Side-chain swaps in a minibinder against a RES domain-containing protein

The target is a RES domain-containing protein from Eisenbacteria bacterium.

Target sequence: MPAAEFLIQHLSRTLWDPVNPRQLGSLDSTLRARVNGEIYRFATAATLARFQREPRRWCGVVRDPVCGICFIPERSSPSIEWVDGPYFFACDSTRTEFCRNPVLYAIERDY

Starting minibinder sequence: SSEDNRYRRLIREELREPRRFVEAVEGISPEIRAGFIAEIARIRNSLKAGASLSFLQEKILSFLENLGEHITQAQIIAAIQ

Structure prediction before any mutation:
């Protein structure tokens, strides 16, 4: 069961609500969030709110924008709040490098 | 509807990722791998044939659930590196 939900979150994150994976995410732009530049869509404002309270719990696998390594954010994973949502990092040195050159590394995904 | 068509385009683009993933993952037999690739193709054909969004959702979720029963989280992480 955890592997299947993990696959849903990773392979189809733009299709399903990450908090309620049995529901399609809305295309409404007010029901949207970003983590590490990736778009997450939500069926309801309630699931969006739950996601935003603890994104690392729901986001699944993310890619460190500096070193490119894919990982699951842990409580100890370094992070920074960016203009469109949080970025989680695999290590302290990649967070430091992001902070030095944020425009170089920040990811913008649309559609 | 317009939203329906936008969502169908999104599904079409997203189905490329599961195929690449199934081809890359290690630790499944060639027969099982071929079966998953064939199911992805059937879902893409249903999309082209105009199947409802609820039908497509059910098939995609069933595919991902079934795939998840054949592989571990470690295999998934390795395949997407």

All structures and outcomes here reflect a computed view of the interface, not laboratory measurements.

Trial 1 combines R6F, I71F and Q81M. Binder Arg6 touches target Leu27, while the binder's loop residues Ile71 and Gln81 meet target Leu7 and Cys70, respectively. Predicted affinity turns out far lower. No reliable pose emerges, so the cause is unclear, although methionine cannot replace a side-chain hydrogen bond from glutamine.

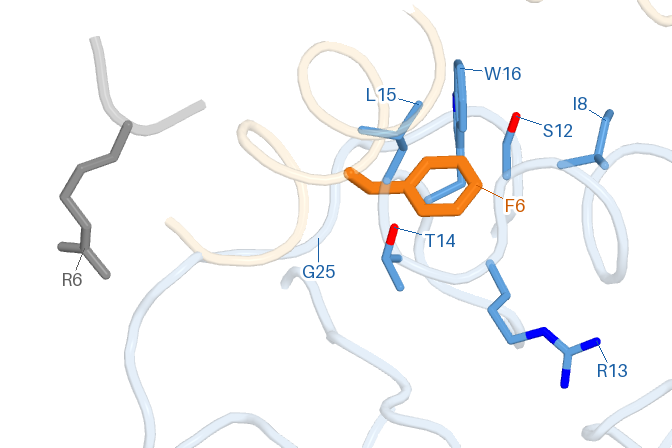
R6F overlaid on the earlier pose near target Thr14, Leu15 and Trp16, with the old side chain gray, the new one orange and target residues blue. Dashes in these pictures mark polar contacts in a single prediction; the text follows the consensus of the predictions, so the two can differ.

Trial 2 makes Y7Q, E17D and I60T. Binder Tyr7 rests against target Leu24 and Leu27, binder Glu17 grazes target Leu11, and binder Ile60 meets target Trp16. The computed verdict is destabilizing for binding. The binder cannot be placed with confidence, perhaps because two nonpolar contacts pass to polar side chains.

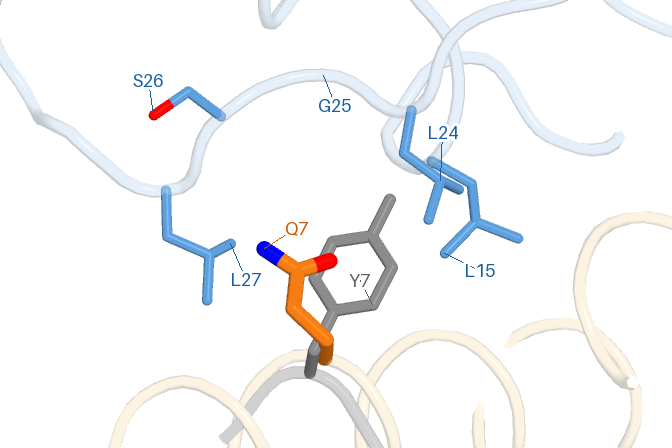
Y7Q overlaid on the earlier pose near target Leu15, Leu24 and Leu27.

Trial 3 pairs Y7L, facing the same target leucines, with G68L, where the helix 3 glycine skims target Ala3, Ala4 and Leu7. The predicted effect on binding is a large reduction. No dependable pose results; a lost aromatic ring or crowding at position 68 could be responsible.

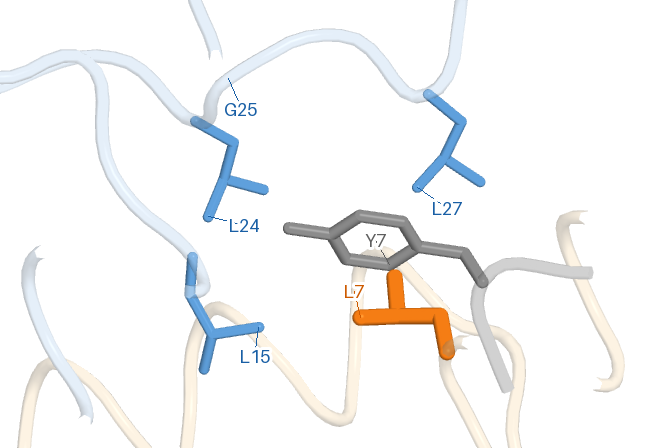
Y7L beside target Leu15, Leu24 and Leu27.

Trial 4 makes E17L, Q57E, L61K and Q81K. Binder Glu17 and Gln81 lie by target Leu11 and Cys70. In helix 3, Gln57 touches target Trp16 and Leu24, and binder Leu61 meets target Ile8 and Arg22. The variant is predicted to bind far less tightly than the best design so far. Its placement is uncertain, but new charges may be costly against these largely nonpolar surfaces.

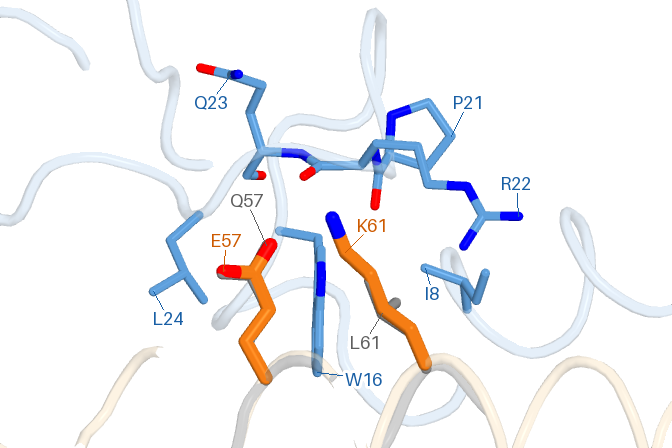
Q57E and L61K overlaid on the earlier pose near target Ile8, Trp16 and Arg22.

Trial 5 isolates Q57E, replacing a glutamine that also hydrogen-bonds to the backbone of target Arg22. The modelled interface is worse than that of the best design so far, with no trustworthy pose. Glutamate cannot donate a hydrogen bond to a backbone carbonyl, which may explain the loss.

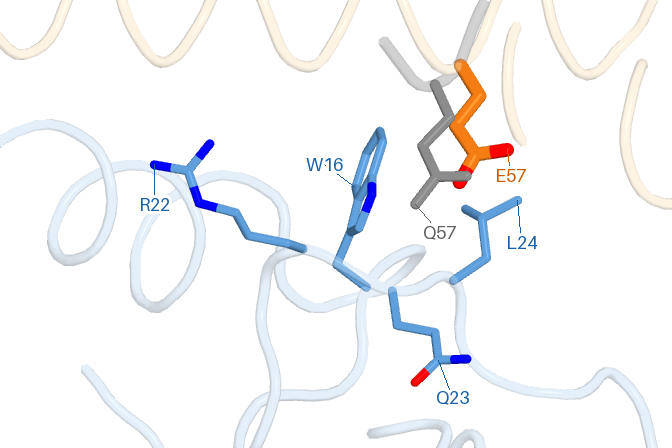
Q57E beside target Trp16, Arg22 and Leu24.

Trial 6 makes E14Q in helix 1, where Glu14 hydrogen-bonds to target Thr14 and touches target Leu15. With this swap, recognition is expected to continue about unaltered. Binder Gln14 keeps both interactions and adds a bond to the backbone of target Leu11, while binder Ile71 loses target Leu7. These changes may offset each other.

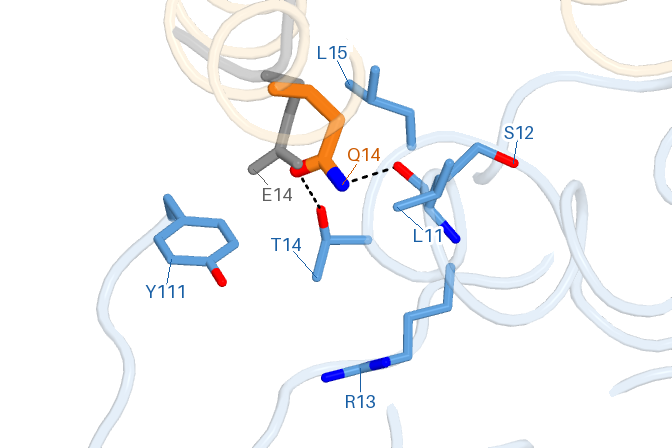
E14Q beside target Leu11, Thr14 and Leu15.

Trial 7 combines D4E, R6E, E13L and E14Q in helix 1. Binder Asp4 and Glu13 lack steady contacts, while Arg6 meets target Leu27 and Glu14 meets target Thr14 and Leu15. Predicted affinity turns out essentially unchanged. Binder Gln14 now engages target Leu11 and Ser12. Binder Glu6 still touches target Leu27, suggesting that this contact tolerates either charge.

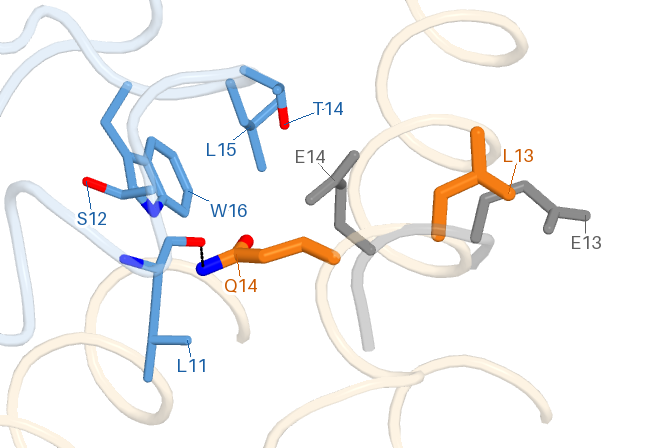
E14Q and E13L near target Leu11, Ser12 and Thr14.

Trial 8 makes E14D, shortening the binder side chain that meets target Thr14 and Leu15. The computed verdict is neutral for binding. Aspartate keeps the hydrogen bond and the leucine contact, so the extra length seems dispensable.

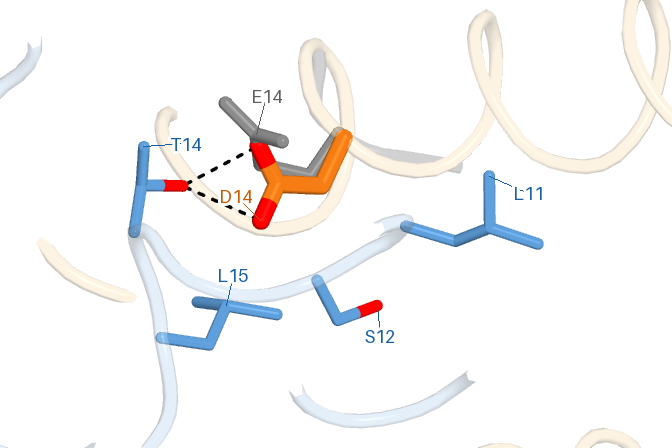
E14D beside target Thr14 and Leu15.

Trial 9 makes I32V in helix 2, at a position without steady target contact. The predicted effect on binding is neutral. Valine also stays off the interface, which probably explains the tolerance, although binder Leu61 loses contact with target Arg22.

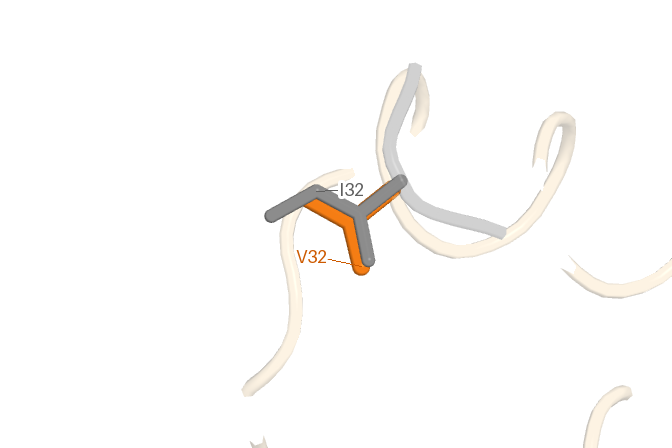
I32V, with no target residue close enough to draw.

Trial 10, still built on the starting design, combines R6E, E14Q and Q73V. Binder Arg6 and Glu14 face target Leu27 and Thr14, and Gln73 in helix 4 touches target Phe6. The variant is predicted to bind more tightly, and all three swaps are carried forward. Binder Gln14 adds its bond to the backbone of target Leu11, and binder Val73 meets target Ala3 and Phe6. Valine plausibly suits this nonpolar patch, and the other two swaps appear in earlier neutral variants, but Q73V is not tested alone.

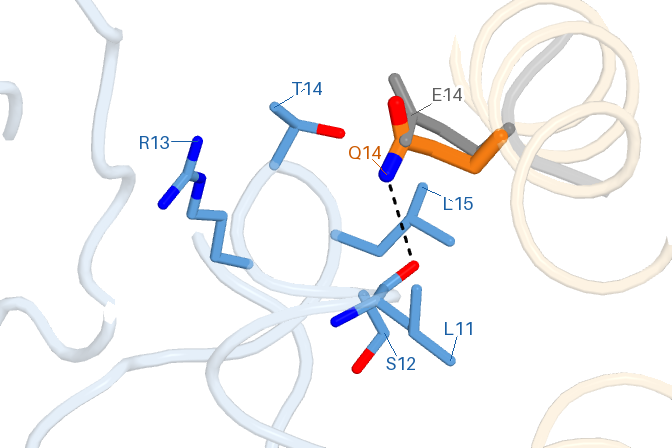
E14Q near target Leu11, Thr14 and Leu15.

Trial 11 makes Y7W, L10I, F21Y and E65Q. Binder Tyr7 touches target Leu24 and Leu27 and now hydrogen-bonds to the backbone of target Gly25. Binder Leu10 meets target Leu15 and Arg41, binder Phe21 covers target Leu7 and Leu11, and binder Glu65 forms a salt bridge with target Arg22. The modelled interface is worse than that of the best design so far. Tryptophan spreads further but loses the hydrogen bond, isoleucine loses target Arg41, tyrosine trades target Leu11 for His10, and the salt bridge disappears. No single loss can be blamed.

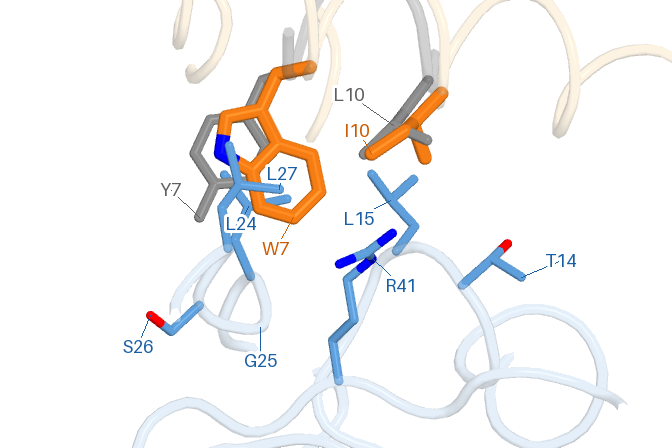
Y7W and L10I near target Leu15, Gly25 and Arg41.

Trial 12 makes L64G, E65D and Q81L. Binder Leu64 in helix 3 nestles against target Leu7, Ile8 and Leu11, binder Glu65 pairs with target Arg22, and binder Gln81 bonds to the backbone of target Cys70. Should these swaps be made, recognition is expected to deteriorate. All three positions largely disengage, and the pose shifts, bringing helix 1 against target Arg109 and Tyr111. The new contacts apparently fail to repay the lost packing and polar bonds.

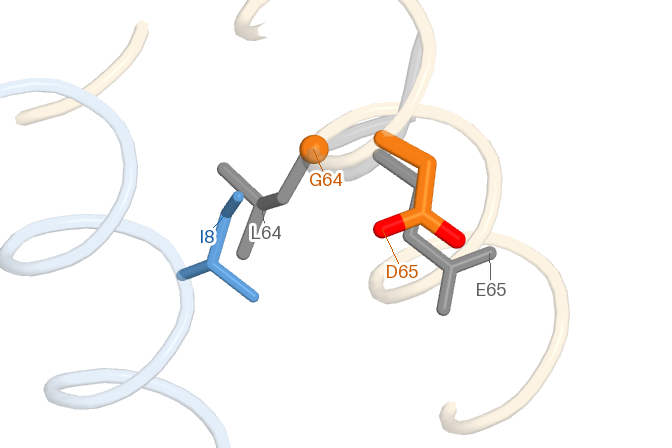
L64G and E65D near target Ile8, with the old binder overlaid on the new pose.

Trial 13 makes I76E in helix 4, where isoleucine sits against target Ala3, Phe6 and Leu7. Predicted affinity turns out far lower. No reliable pose remains, probably because burying a carboxylate in this hydrophobic patch is costly.

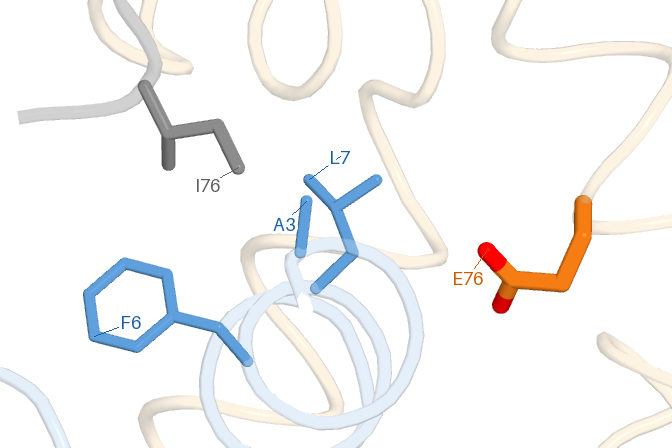
I76E overlaid on the earlier pose near target Ala3, Phe6 and Leu7.

Trial 14 makes E6Q at the binder's contact with target Leu27. The computed verdict is neutral for binding. The contact persists, again suggesting indifference to charge, though binder Gln14 loses its bond to target Leu11.

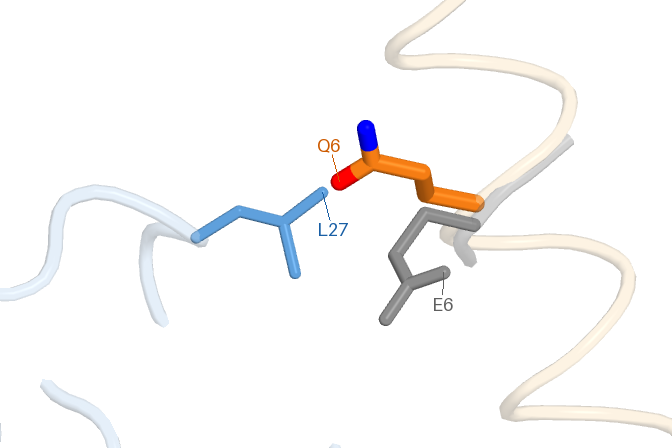
E6Q beside target Leu27.

Trial 15 pairs Y7A with I76W. Binder Tyr7 engages target Leu24, Gly25 and Leu27, and binder Ile76 covers target Ala3, Phe6 and Leu7. The predicted effect on binding is a reduction. Alanine only grazes target Leu15. Tryptophan reaches target His10 and Leu11, which lose their contacts with binder Ile80 and Phe21. Either the missing tyrosine or the displacement of neighbors could account for the result.

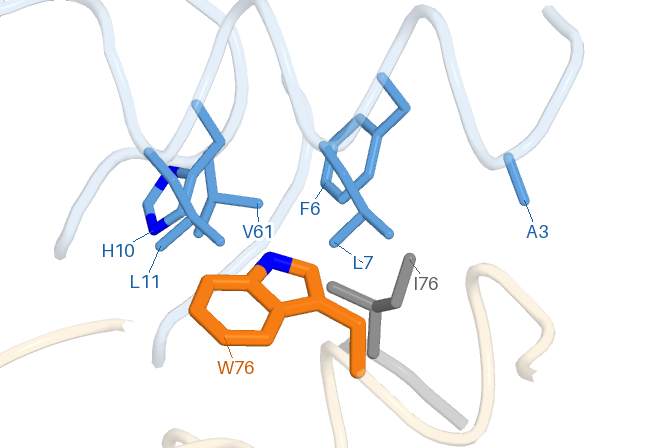
I76W beside target Phe6, Leu7, His10 and Leu11.

Trial 16 makes P18M in helix 1, where proline has no steady target contact. The variant is predicted to bind more tightly and becomes the best design so far. Methionine only brushes target Leu11, but binder Tyr7, Gln14 and Leu53 gain contacts with target Leu15, Trp16 and Leu24, respectively, while some others lapse. Removing the rigid proline may let the helix settle differently, making the benefit largely indirect.

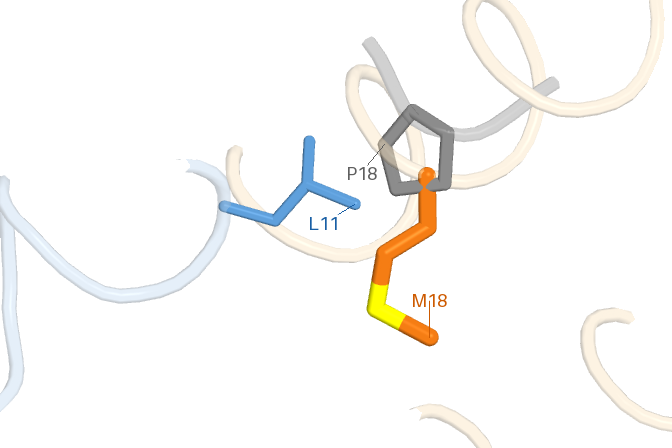
P18M beside target Leu11.

Trial 17 pairs E65T with I77V. Binder Glu65 bridges to target Arg22, and binder Ile77 touches target Phe6 and Ile72. The modelled interface is about equal to that of the best design so far, and the variant is not kept. Threonine skims target Ala4 and Ile8, and valine retains target Phe6. The salt bridge appears dispensable, perhaps because water competes for it.

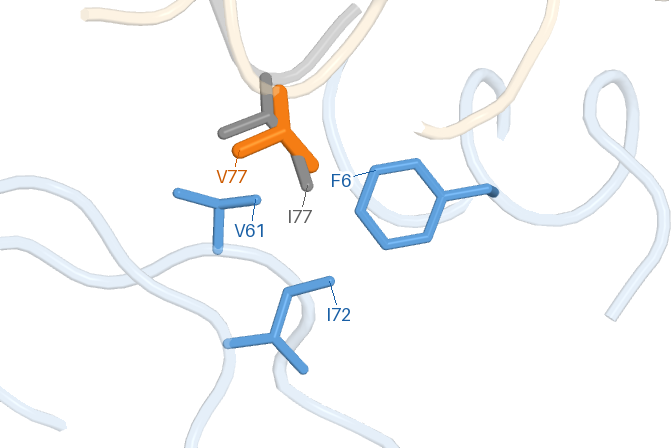
I77V near target Phe6, Val61 and Ile72.

Trial 18 combines E13L, N66E, I77V and I80A. Binder Glu13 and Asn66 lack steady contacts. In helix 4, Ile77 meets target Phe6 and Ile72, and binder Ile80 meets target His10, Val61 and Cys70. With these swaps, recognition is expected to improve, and all four are kept. Binder Leu13 reaches target Tyr111, binder Val77 retains target Ile72, and the backbone of binder Ala80 hydrogen-bonds to target Arg63. Smaller side chains may let the helix end approach more closely, but the contributions cannot be separated.

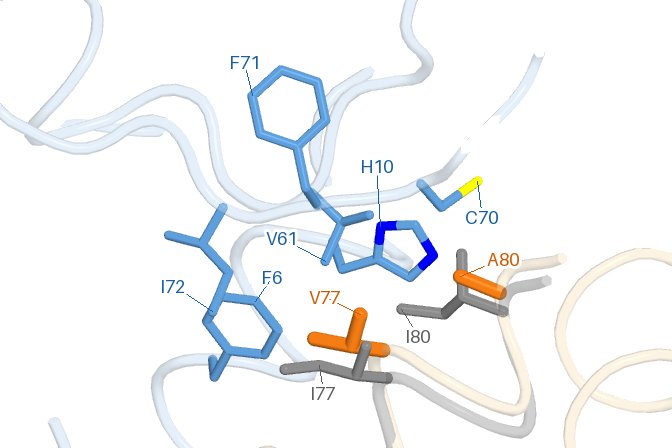
I80A and I77V near target Phe6, Val61, Cys70 and Ile72.

Trial 19 pairs I11A with I60K, replacing binder isoleucines that touch target Leu15 and Trp16, respectively. Predicted affinity turns out higher, and both swaps are kept. Both new side chains make only glancing contact. Binder Gln57 trades its bond to the backbone of target Arg22 for one to target Trp16, and binder Ala80 gains target Val61. The helices may reseat, but the contacts do not clearly explain the gain.

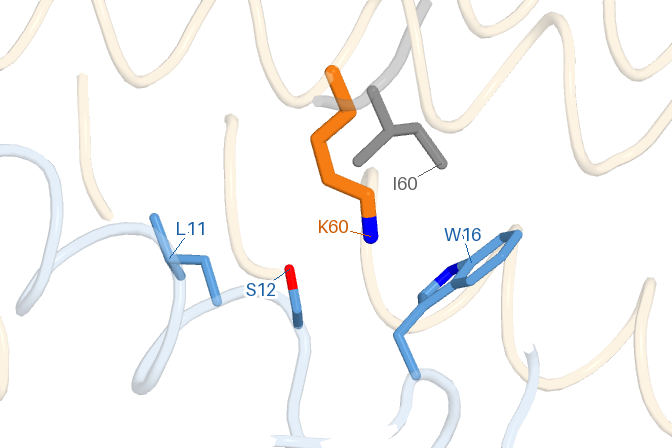
I60K near target Leu11, Ser12 and Trp16.

The design from trial 19 is the best overall, with a confidently modelled interface and far better predicted binding than the start. It carries R6E, I11A, E13L, E14Q, P18M, I60K, N66E, Q73V, I77V and I80A.

Final sequence: SSEDNEYRRLARLQLREMRRFVEAVEGISPEIRAGFIAEIARIRNSLKAGASLSFLQEKKLSFLEELGEHITVAQIVAAAQ

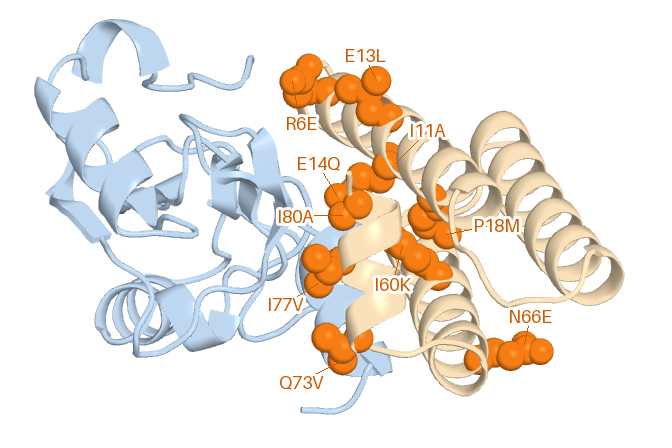
The final complex, with the target pale blue, the binder pale orange and side chains that differ from the start as orange spheres.

The predictions favor a hydrophobic face against the target helix bearing Ala3, Phe6, Leu7, Ile8 and Leu11, supplied by binder Met18, Phe21, Leu61, Leu64, Leu67, Ile71, Val73 and Ile76. Along the target's loops and strand, they favor side chains that both pack and hydrogen-bond to backbone: binder Tyr7 at target Gly25, binder Gln57 at target Trp16 and Pro21, and binder Gln81 at target Cys70. Binder positions 6 and 14 accept several polar residues, and small side chains appear to suit positions 77 and 80.

The clearest things to avoid, each supported by a single swap, are glutamate at binder positions 57 and 76 and proline at 18. On the weaker evidence of combined swaps, the predictions also favor keeping binder Tyr7, Leu61, Leu64 and Gln81, and avoiding added bulk at positions 68, 71 and 76.